Mutating a nanobody against a phage glutaredoxin-related protein

The nanobody covered a patch of loops and helices on its target, a glutaredoxin-related protein from unclassified Caudoviricetes. One side of this patch was largely hydrophobic, while the other offered polar side chains and exposed backbone. The structures here were computed, and every change in binding was judged from a model's assessment of the predicted interface, with nothing measured.

Target sequence: MFKIYGRNGCSSCVQAKALLESKGIPLEYLSIGKDYDLQKFMSFNPSHKTFPLITRVVEGVEKYVGGLTELKEILK

Starting nanobody: EVQLQESGGGLVQAGGSLRLSCAASGRSISDSPVGWFRQAPGKEREFVAEISGSGDRTYYADSVKGRFTISRDNAKNTVYLQMNSLKPEDTAVYYCAAVSYDPRNILYWGQGTQVTVSS

In silico complex, binder last:
Amino acid sequence: MFKIYGRNGCSSCVQAKALLESKGIPLEYLSIGKDYDLQKFMSFNPSHKTFPLITRVVEGVEKYVGGLTELKEILK
Amino acid sequence: EVQLQESGGGLVQAGGSLRLSCAASGRSISDSPVGWFRQAPGKEREFVAEISGSGDRTYYADSVKGRFTISRDNAKNTVYLQMNSLKPEDTAVYYCAAVSYDPRNILYWGQGTQVTVSS
Repeated sequence: MFKIYGRNGCSSCVQAKALLESKGIPLEYLSIGKDYDLQKFMSFNPSHKTFPLITRVVEGVEKYVGGLTELKEILK
Repeated sequence: EVQLQESGGGLVQAGGSLRLSCAASGRSISDSPVGWFRQAPGKEREFVAEISGSGDRTYYADSVKGRFTISRDNAKNTVYLQMNSLKPEDTAVYYCAAVSYDPRNILYWGQGTQVTVSS
């Protein structure tokens, strides 16, 4: 399962969601300020400065993936 | 596009106080979460404090709770960090970060302001 840490009005976030949905992959979509905060966003990779920030949950462990580009690469 | 500018840093004695400002220009940040982060030499940037867009929710790192207060003045498009009971361990460059709801899909950062606390 993937988690998409996005924001309102983020086109790349919508693309990431659509990509996972098109492949039938389970996902959770989260909006900053509503579902999570800056502290959470920065906790994964302090160098990550773009939306979305994407993680993968495996056996209850959440691991950093990257942004839309990195998601596309792992799904190829 | 948003530009963020921190100010209010400087040299202060342990036990003293400083107030940092994060002024935004270009777009309003009044509906946006804003956070303060700091980076000491040789360390990773760490979370300090965050305020919600409305200002009704605030969050603090354990190391600063009870000493630091984050606030915002949306009419001035500015977020503040009041730092009391300062310790040498608080010495760092302090950065503000803000979300903006523009097409760039990025988290905006200021250039930073140096805070130095002497014993």

Residues are numbered sequentially along each chain, not by an antibody scheme. A target helix bearing L38, Q39, F41 and M42 met the binder's framework and all three of its binding loops, the CDRs. CDR3 also reached target loop residues R7, N8, C10, I32, K49 and F51. Each mutant was made from the best design so far, called the parent, and compared with it.

1. V34Y replaced a CDR1 valine that only grazed target L38. With tyrosine in the sequence, predicted affinity was far lower. The mutant had no reliable pose, so its contacts were unknown, but the large ring may have disturbed the base of the loop.

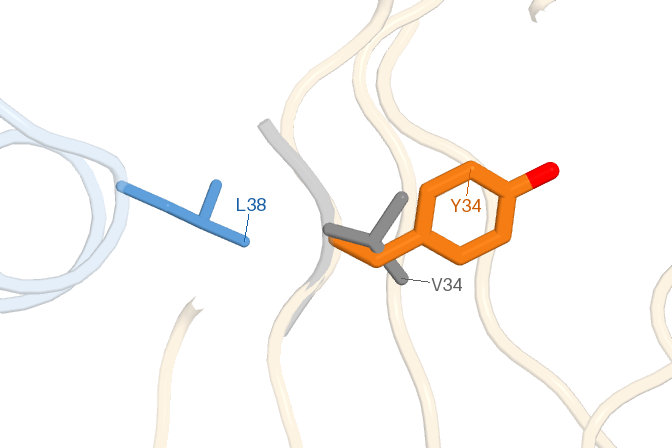
V34Y beside target L38, with the old side chain gray, the new one orange and the target's residues blue. In every panel, a dashed line is a polar contact in that particular model; some don't hold up in repeat predictions, and the text doesn't count them.

2. R104F changed a CDR3 arginine that had no consistent contact with the target. The mutant was predicted to lose much of its affinity. It could not be placed with confidence, and the parent's contacts did not explain the loss.

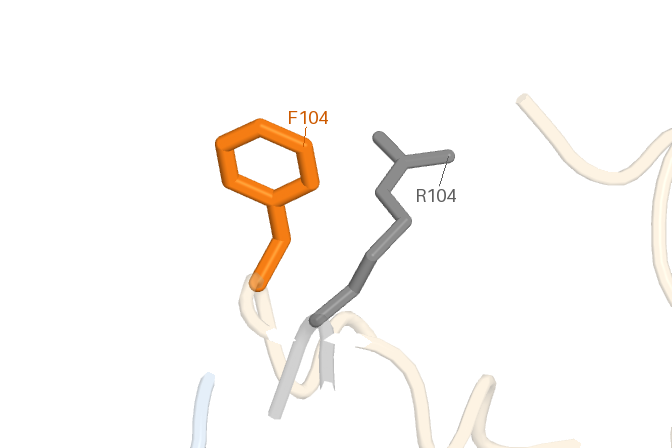
R104F, with no target residue near enough to be drawn.

3. Y101R exchanged the CDR3 tyrosine that lay against target R7 and N8. Computed binding strength seemed lower than the parent's. No dependable pose emerged. Losing the ring was a plausible cause, perhaps compounded by putting a positive charge beside target R7.

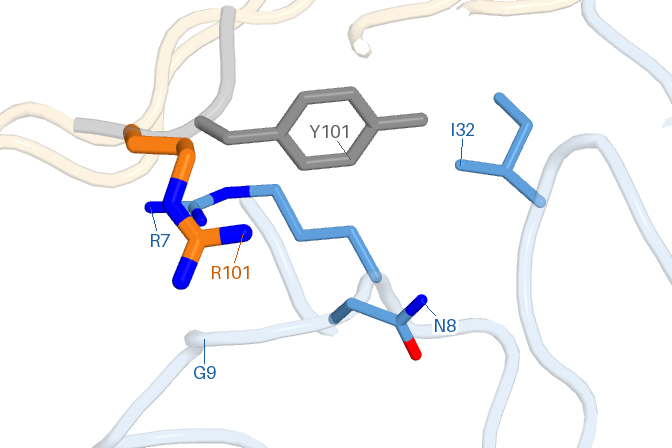
Y101R with target R7, N8, G9 and I32.

4. Y101L put leucine in place of that same tyrosine over target R7 and N8. This binder was a weaker predicted hit than the parent, and its placement was also uncertain. Since a neutral replacement fell short too, the likelier common cause was loss of the flat aromatic face, which stacks well against arginine.

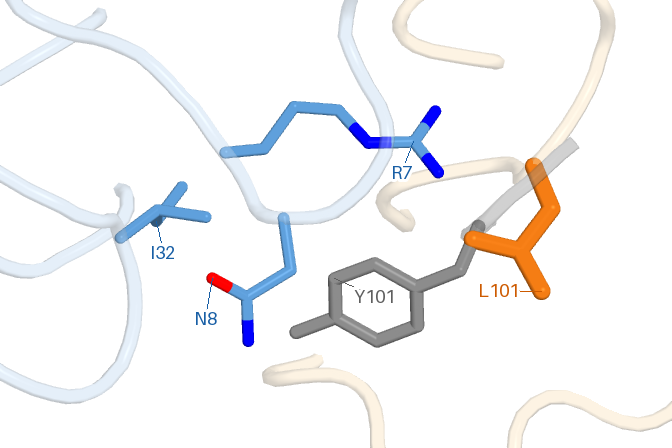
Y101L with target R7, N8 and I32.

5. D102Y altered a CDR3 aspartate whose backbone hydrogen-bonded to target R7. Once the mutation was in, expected affinity fell sharply, and the binding geometry was unresolved. Tyrosine has the same backbone groups, so the aspartate side chain may have helped by shaping the loop or complementing the arginine's charge.

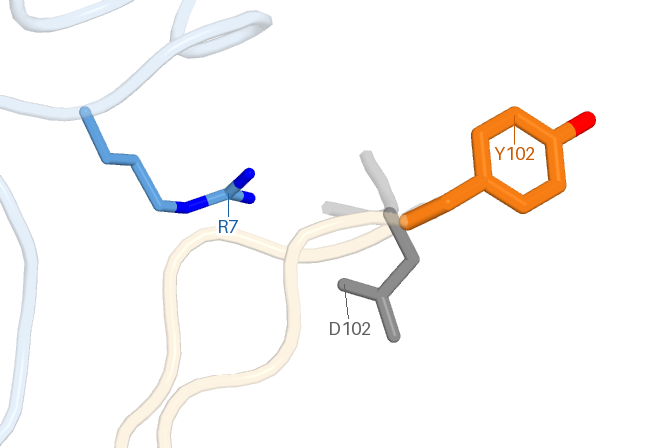
D102Y beside target R7.

6. G35F added a ring at a CDR1 glycine that made only glancing contact with target L38. The mutant lost a great deal of modelled affinity and had no convincing pose. Glycine lacks a side chain, and there was probably no room here for a large one.

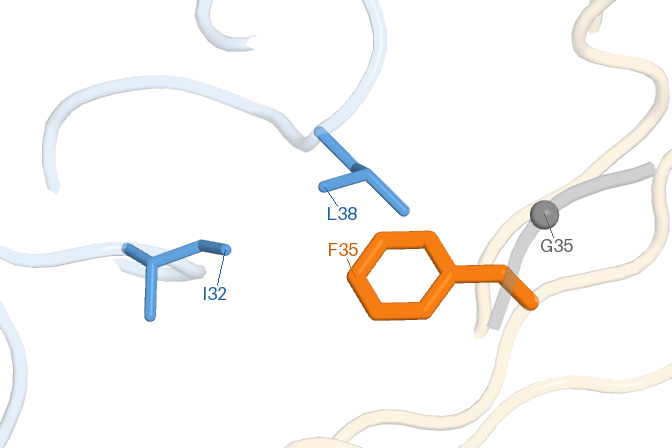
G35F with target I32 and L38.

7. N105E replaced a CDR3 asparagine that hydrogen-bonded to target R7, rested on C10 and paired backbone to backbone with F51. Predicted binding was stronger than the parent's, and the mutation was carried forward. Glutamate kept the C10 and F51 contacts, lay against target S12, and hydrogen-bonded to the side chains and backbone of S11 and S12. Its own bond to target R7 was gone, but the backbone of binder R104 gained one. Both serines sit at the start of a helix, where free backbone NH groups welcome a carboxylate, which probably explained the gain.

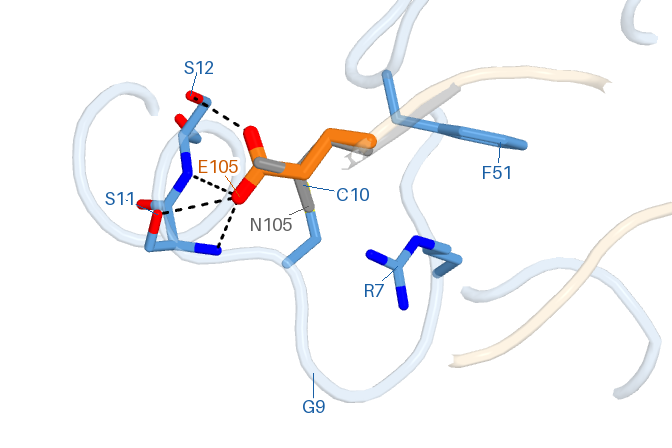
N105E with target R7, C10, S11, S12 and F51.

8. E50R reversed the charge of a CDR2 glutamate that touched target L38 and the like-charged D37, and hydrogen-bonded to the backbone of L38 and Q39. The result was a far weaker predicted hit, with no trustworthy pose. Arginine would remove the repulsion, but its side chain cannot accept hydrogen bonds from backbone NH groups. Those bonds, or the smaller size of glutamate, apparently mattered more.

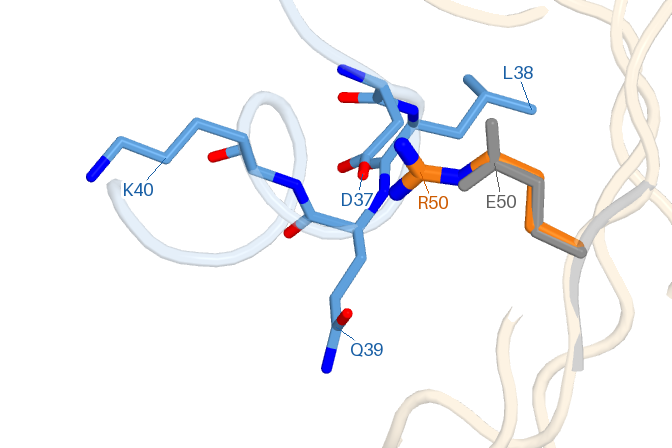
E50R laid onto the parent's pose, with target D37, L38, Q39 and K40.

9. P33Q changed a CDR1 proline that rested against target L38. With glutamine in place, predicted affinity rose, and this mutant, also carrying N105E, became the parent. Q33 touched target G33 as well as L38. Elsewhere, binder Y59 gained a hydrogen bond to target D37 and binder V99 reached target R7, while binder R104 lost its bond to R7 and binder E105 its packing against target S12. The longer, flexible side chain may have let the interface settle into a better fit.

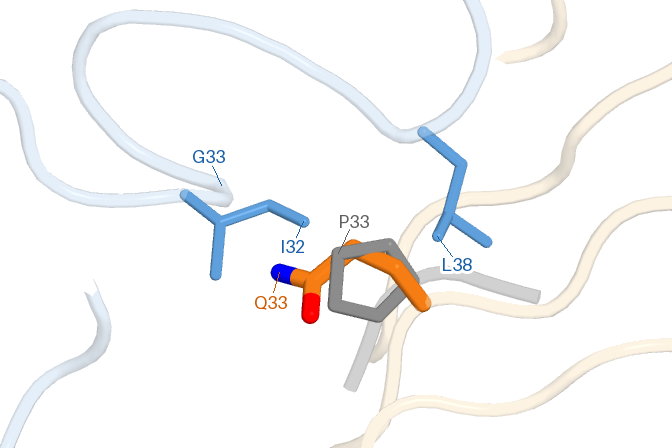
P33Q with target I32, G33 and L38.

10. L107S shortened a CDR3 leucine that nestled against target L38 and F41 and shared a backbone hydrogen bond with K49. The mutant suffered a large loss of computed affinity, and no clear pose was found. A small, polar serine probably could not cover this hydrophobic surface.

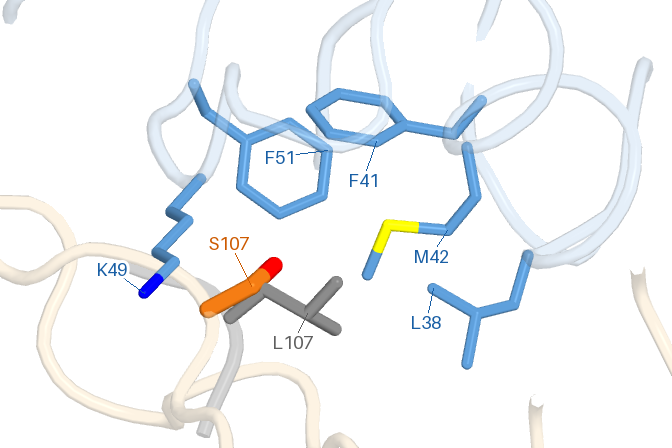
L107S with target L38, F41, M42, K49 and F51.

11. Q33I replaced the recently acquired CDR1 glutamine, which touched target G33 and L38. Modelled binding appeared far weaker than the parent's. Isoleucine contacted target I32 and L38 but not G33. Binder F37 gained contact with target L38, whereas binder Y59 let go of target D37 and binder V99 of target R7. A side chain branched close to the backbone may have shifted how the nanobody sat, despite finding hydrophobic neighbours.

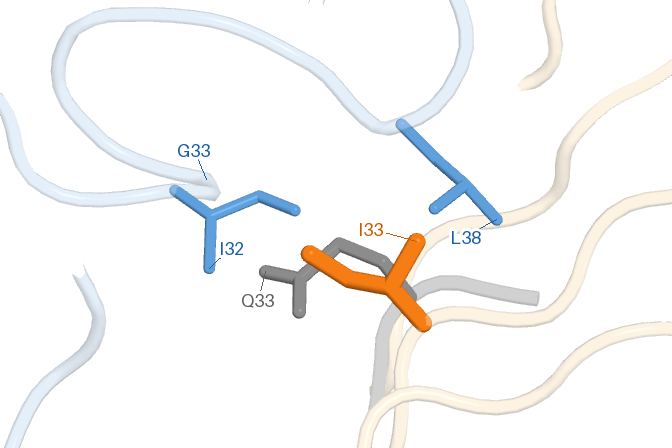
Q33I with target I32, G33 and L38.

12. L107R put arginine in place of the CDR3 leucine lying on target L38 and F41. This binder was a much weaker predicted hit than the parent and could not be positioned reliably. Together with the serine mutant, it suggested that the site needed a well-fitting nonpolar group, since burying a charge is costly.

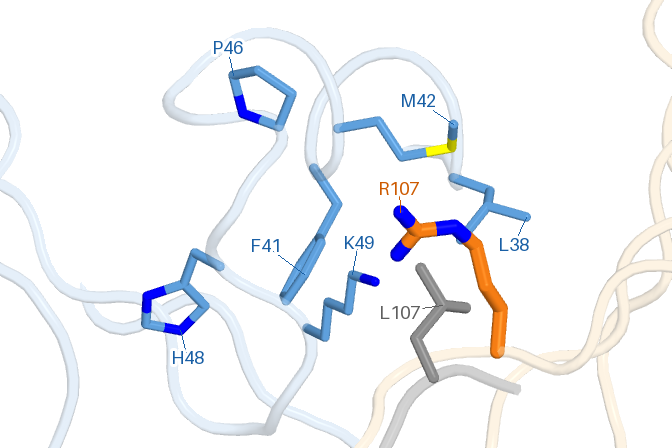
L107R with target L38, F41, M42, P46, H48 and K49.

13. E105N restored the original CDR3 asparagine, removing the glutamate that held target S11 and S12. After this reversal, expected affinity was lower, so E105 stayed. Asparagine hydrogen-bonded to target R7 and S11 and kept the C10 and F51 contacts, but lost S12 and the bond to the S11 backbone. That supported the idea that capping the helix was the glutamate's advantage.

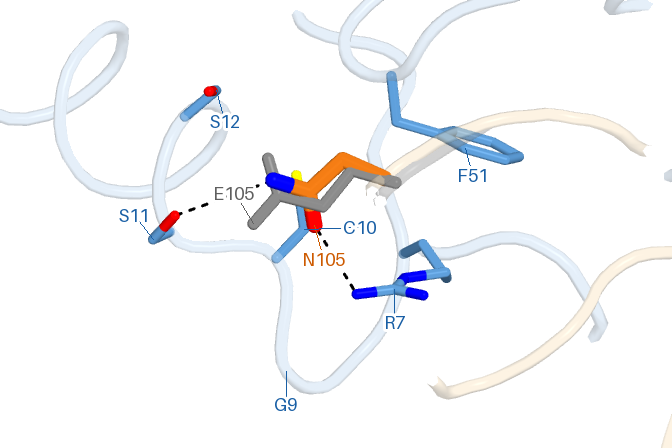
E105N with target R7, C10, S11, S12 and F51.

14. V99M lengthened a CDR3 valine surrounded by target R7, I32, L38 and F51. The mutant was computed to lose affinity heavily, and its pose remained undetermined. Methionine is also hydrophobic, so the trouble was probably shape, with a long chain crowding a space suited to compact valine.

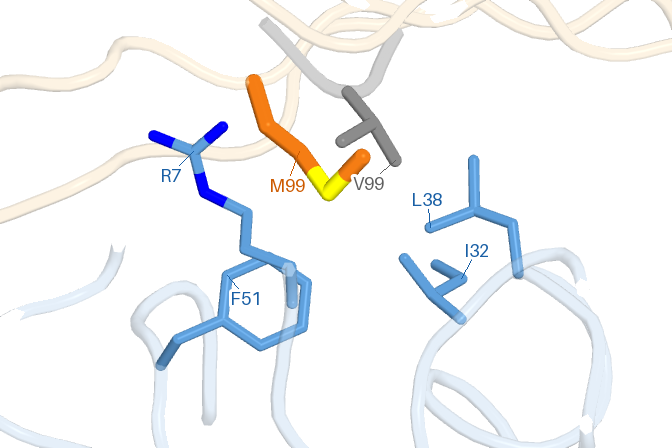
V99M with target R7, I32, L38 and F51.

15. G35R introduced arginine at the CDR1 glycine that just brushed target L38. Predicted binding strength was far below the parent's, with no credible arrangement of the complex. As with phenylalanine, crowding was a likely cause.

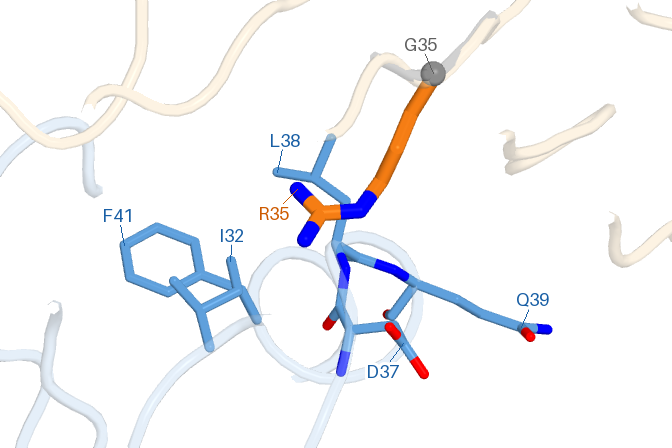
G35R laid onto the parent's pose, with target I32, D37, L38, Q39 and F41.

16. G35L tried leucine at the same glycine near target L38. It was a far weaker hit in the prediction, again without a settled pose. Aromatic, charged and aliphatic replacements had now fared alike, pointing to a lack of space or a need for glycine's backbone freedom.

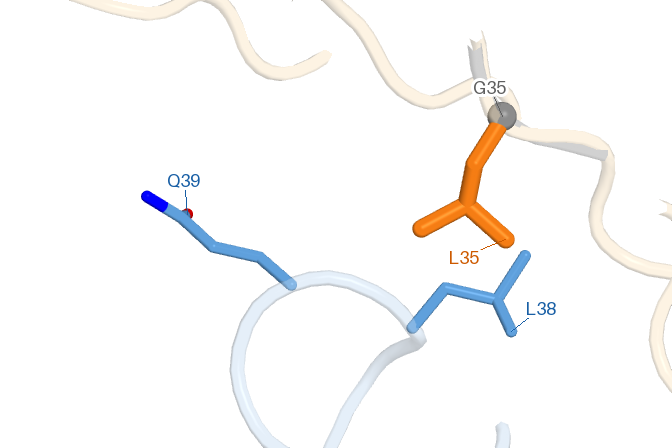
G35L laid onto the parent's pose, with target L38 and Q39.

17. Y59I replaced a CDR2 tyrosine that both leaned on target D37 and hydrogen-bonded to it. With isoleucine in the sequence, predicted affinity was higher, and the mutation was kept. I59 still touched D37, without the hydrogen bond, and binder F37 gained contact with target L38. The bond was apparently dispensable, and the smaller side chain may have let the framework sit closer to the helix.

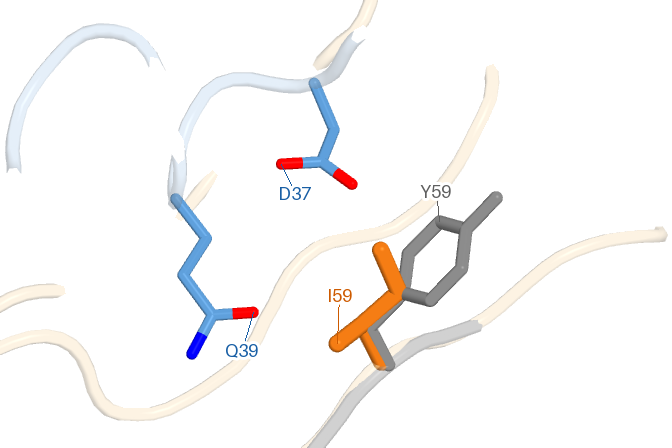
Y59I with target D37 and Q39.

The best design overall carried P33Q, Y59I and N105E. Its interface was modelled with confidence, and its predicted binding was far better than that of the starting nanobody.

Final nanobody: EVQLQESGGGLVQAGGSLRLSCAASGRSISDSQVGWFRQAPGKEREFVAEISGSGDRTIYADSVKGRFTISRDNAKNTVYLQMNSLKPEDTAVYYCAAVSYDPREILYWGQGTQVTVSS

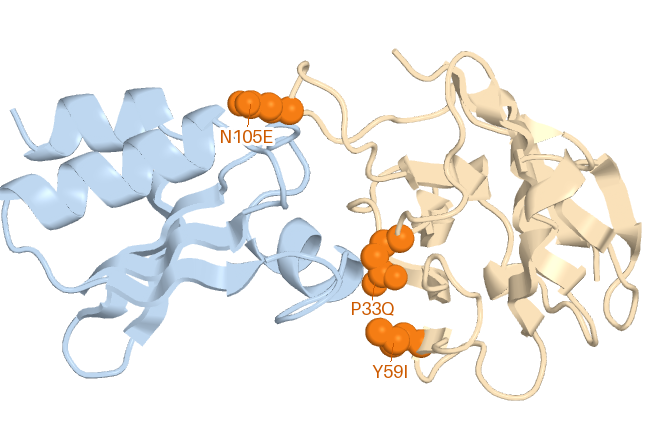
The whole final complex, with the target pale blue, the binder pale orange and the side chains that differ from the start as orange spheres.

On the hydrophobic side of this target, the predictions favored close-fitting nonpolar groups around L38: a compact valine at binder position 99 and a leucine at 107. Binder F37, F47 and W109 also covered that helix, although they were never varied. Nearby, the preferred binder residues were a flexible glutamine at 33, ahead of proline or isoleucine, and isoleucine at 59, ahead of tyrosine.

For polar contacts, the predictions favored carboxylates facing the backbone at the starts of helices, with binder E105 at target S11 and S12 and binder E50 at target L38 and Q39. They also favored an aromatic ring at binder position 101 against target R7, within a CDR3 whose backbone bonded to target R7, K49 and F51.

The binder changes they disfavored were added bulk at 34, 35 or 99, polar or charged residues at 107, charge reversal at 50, and aromatic replacements for D102 or R104. A position with little direct contact was not necessarily free to change.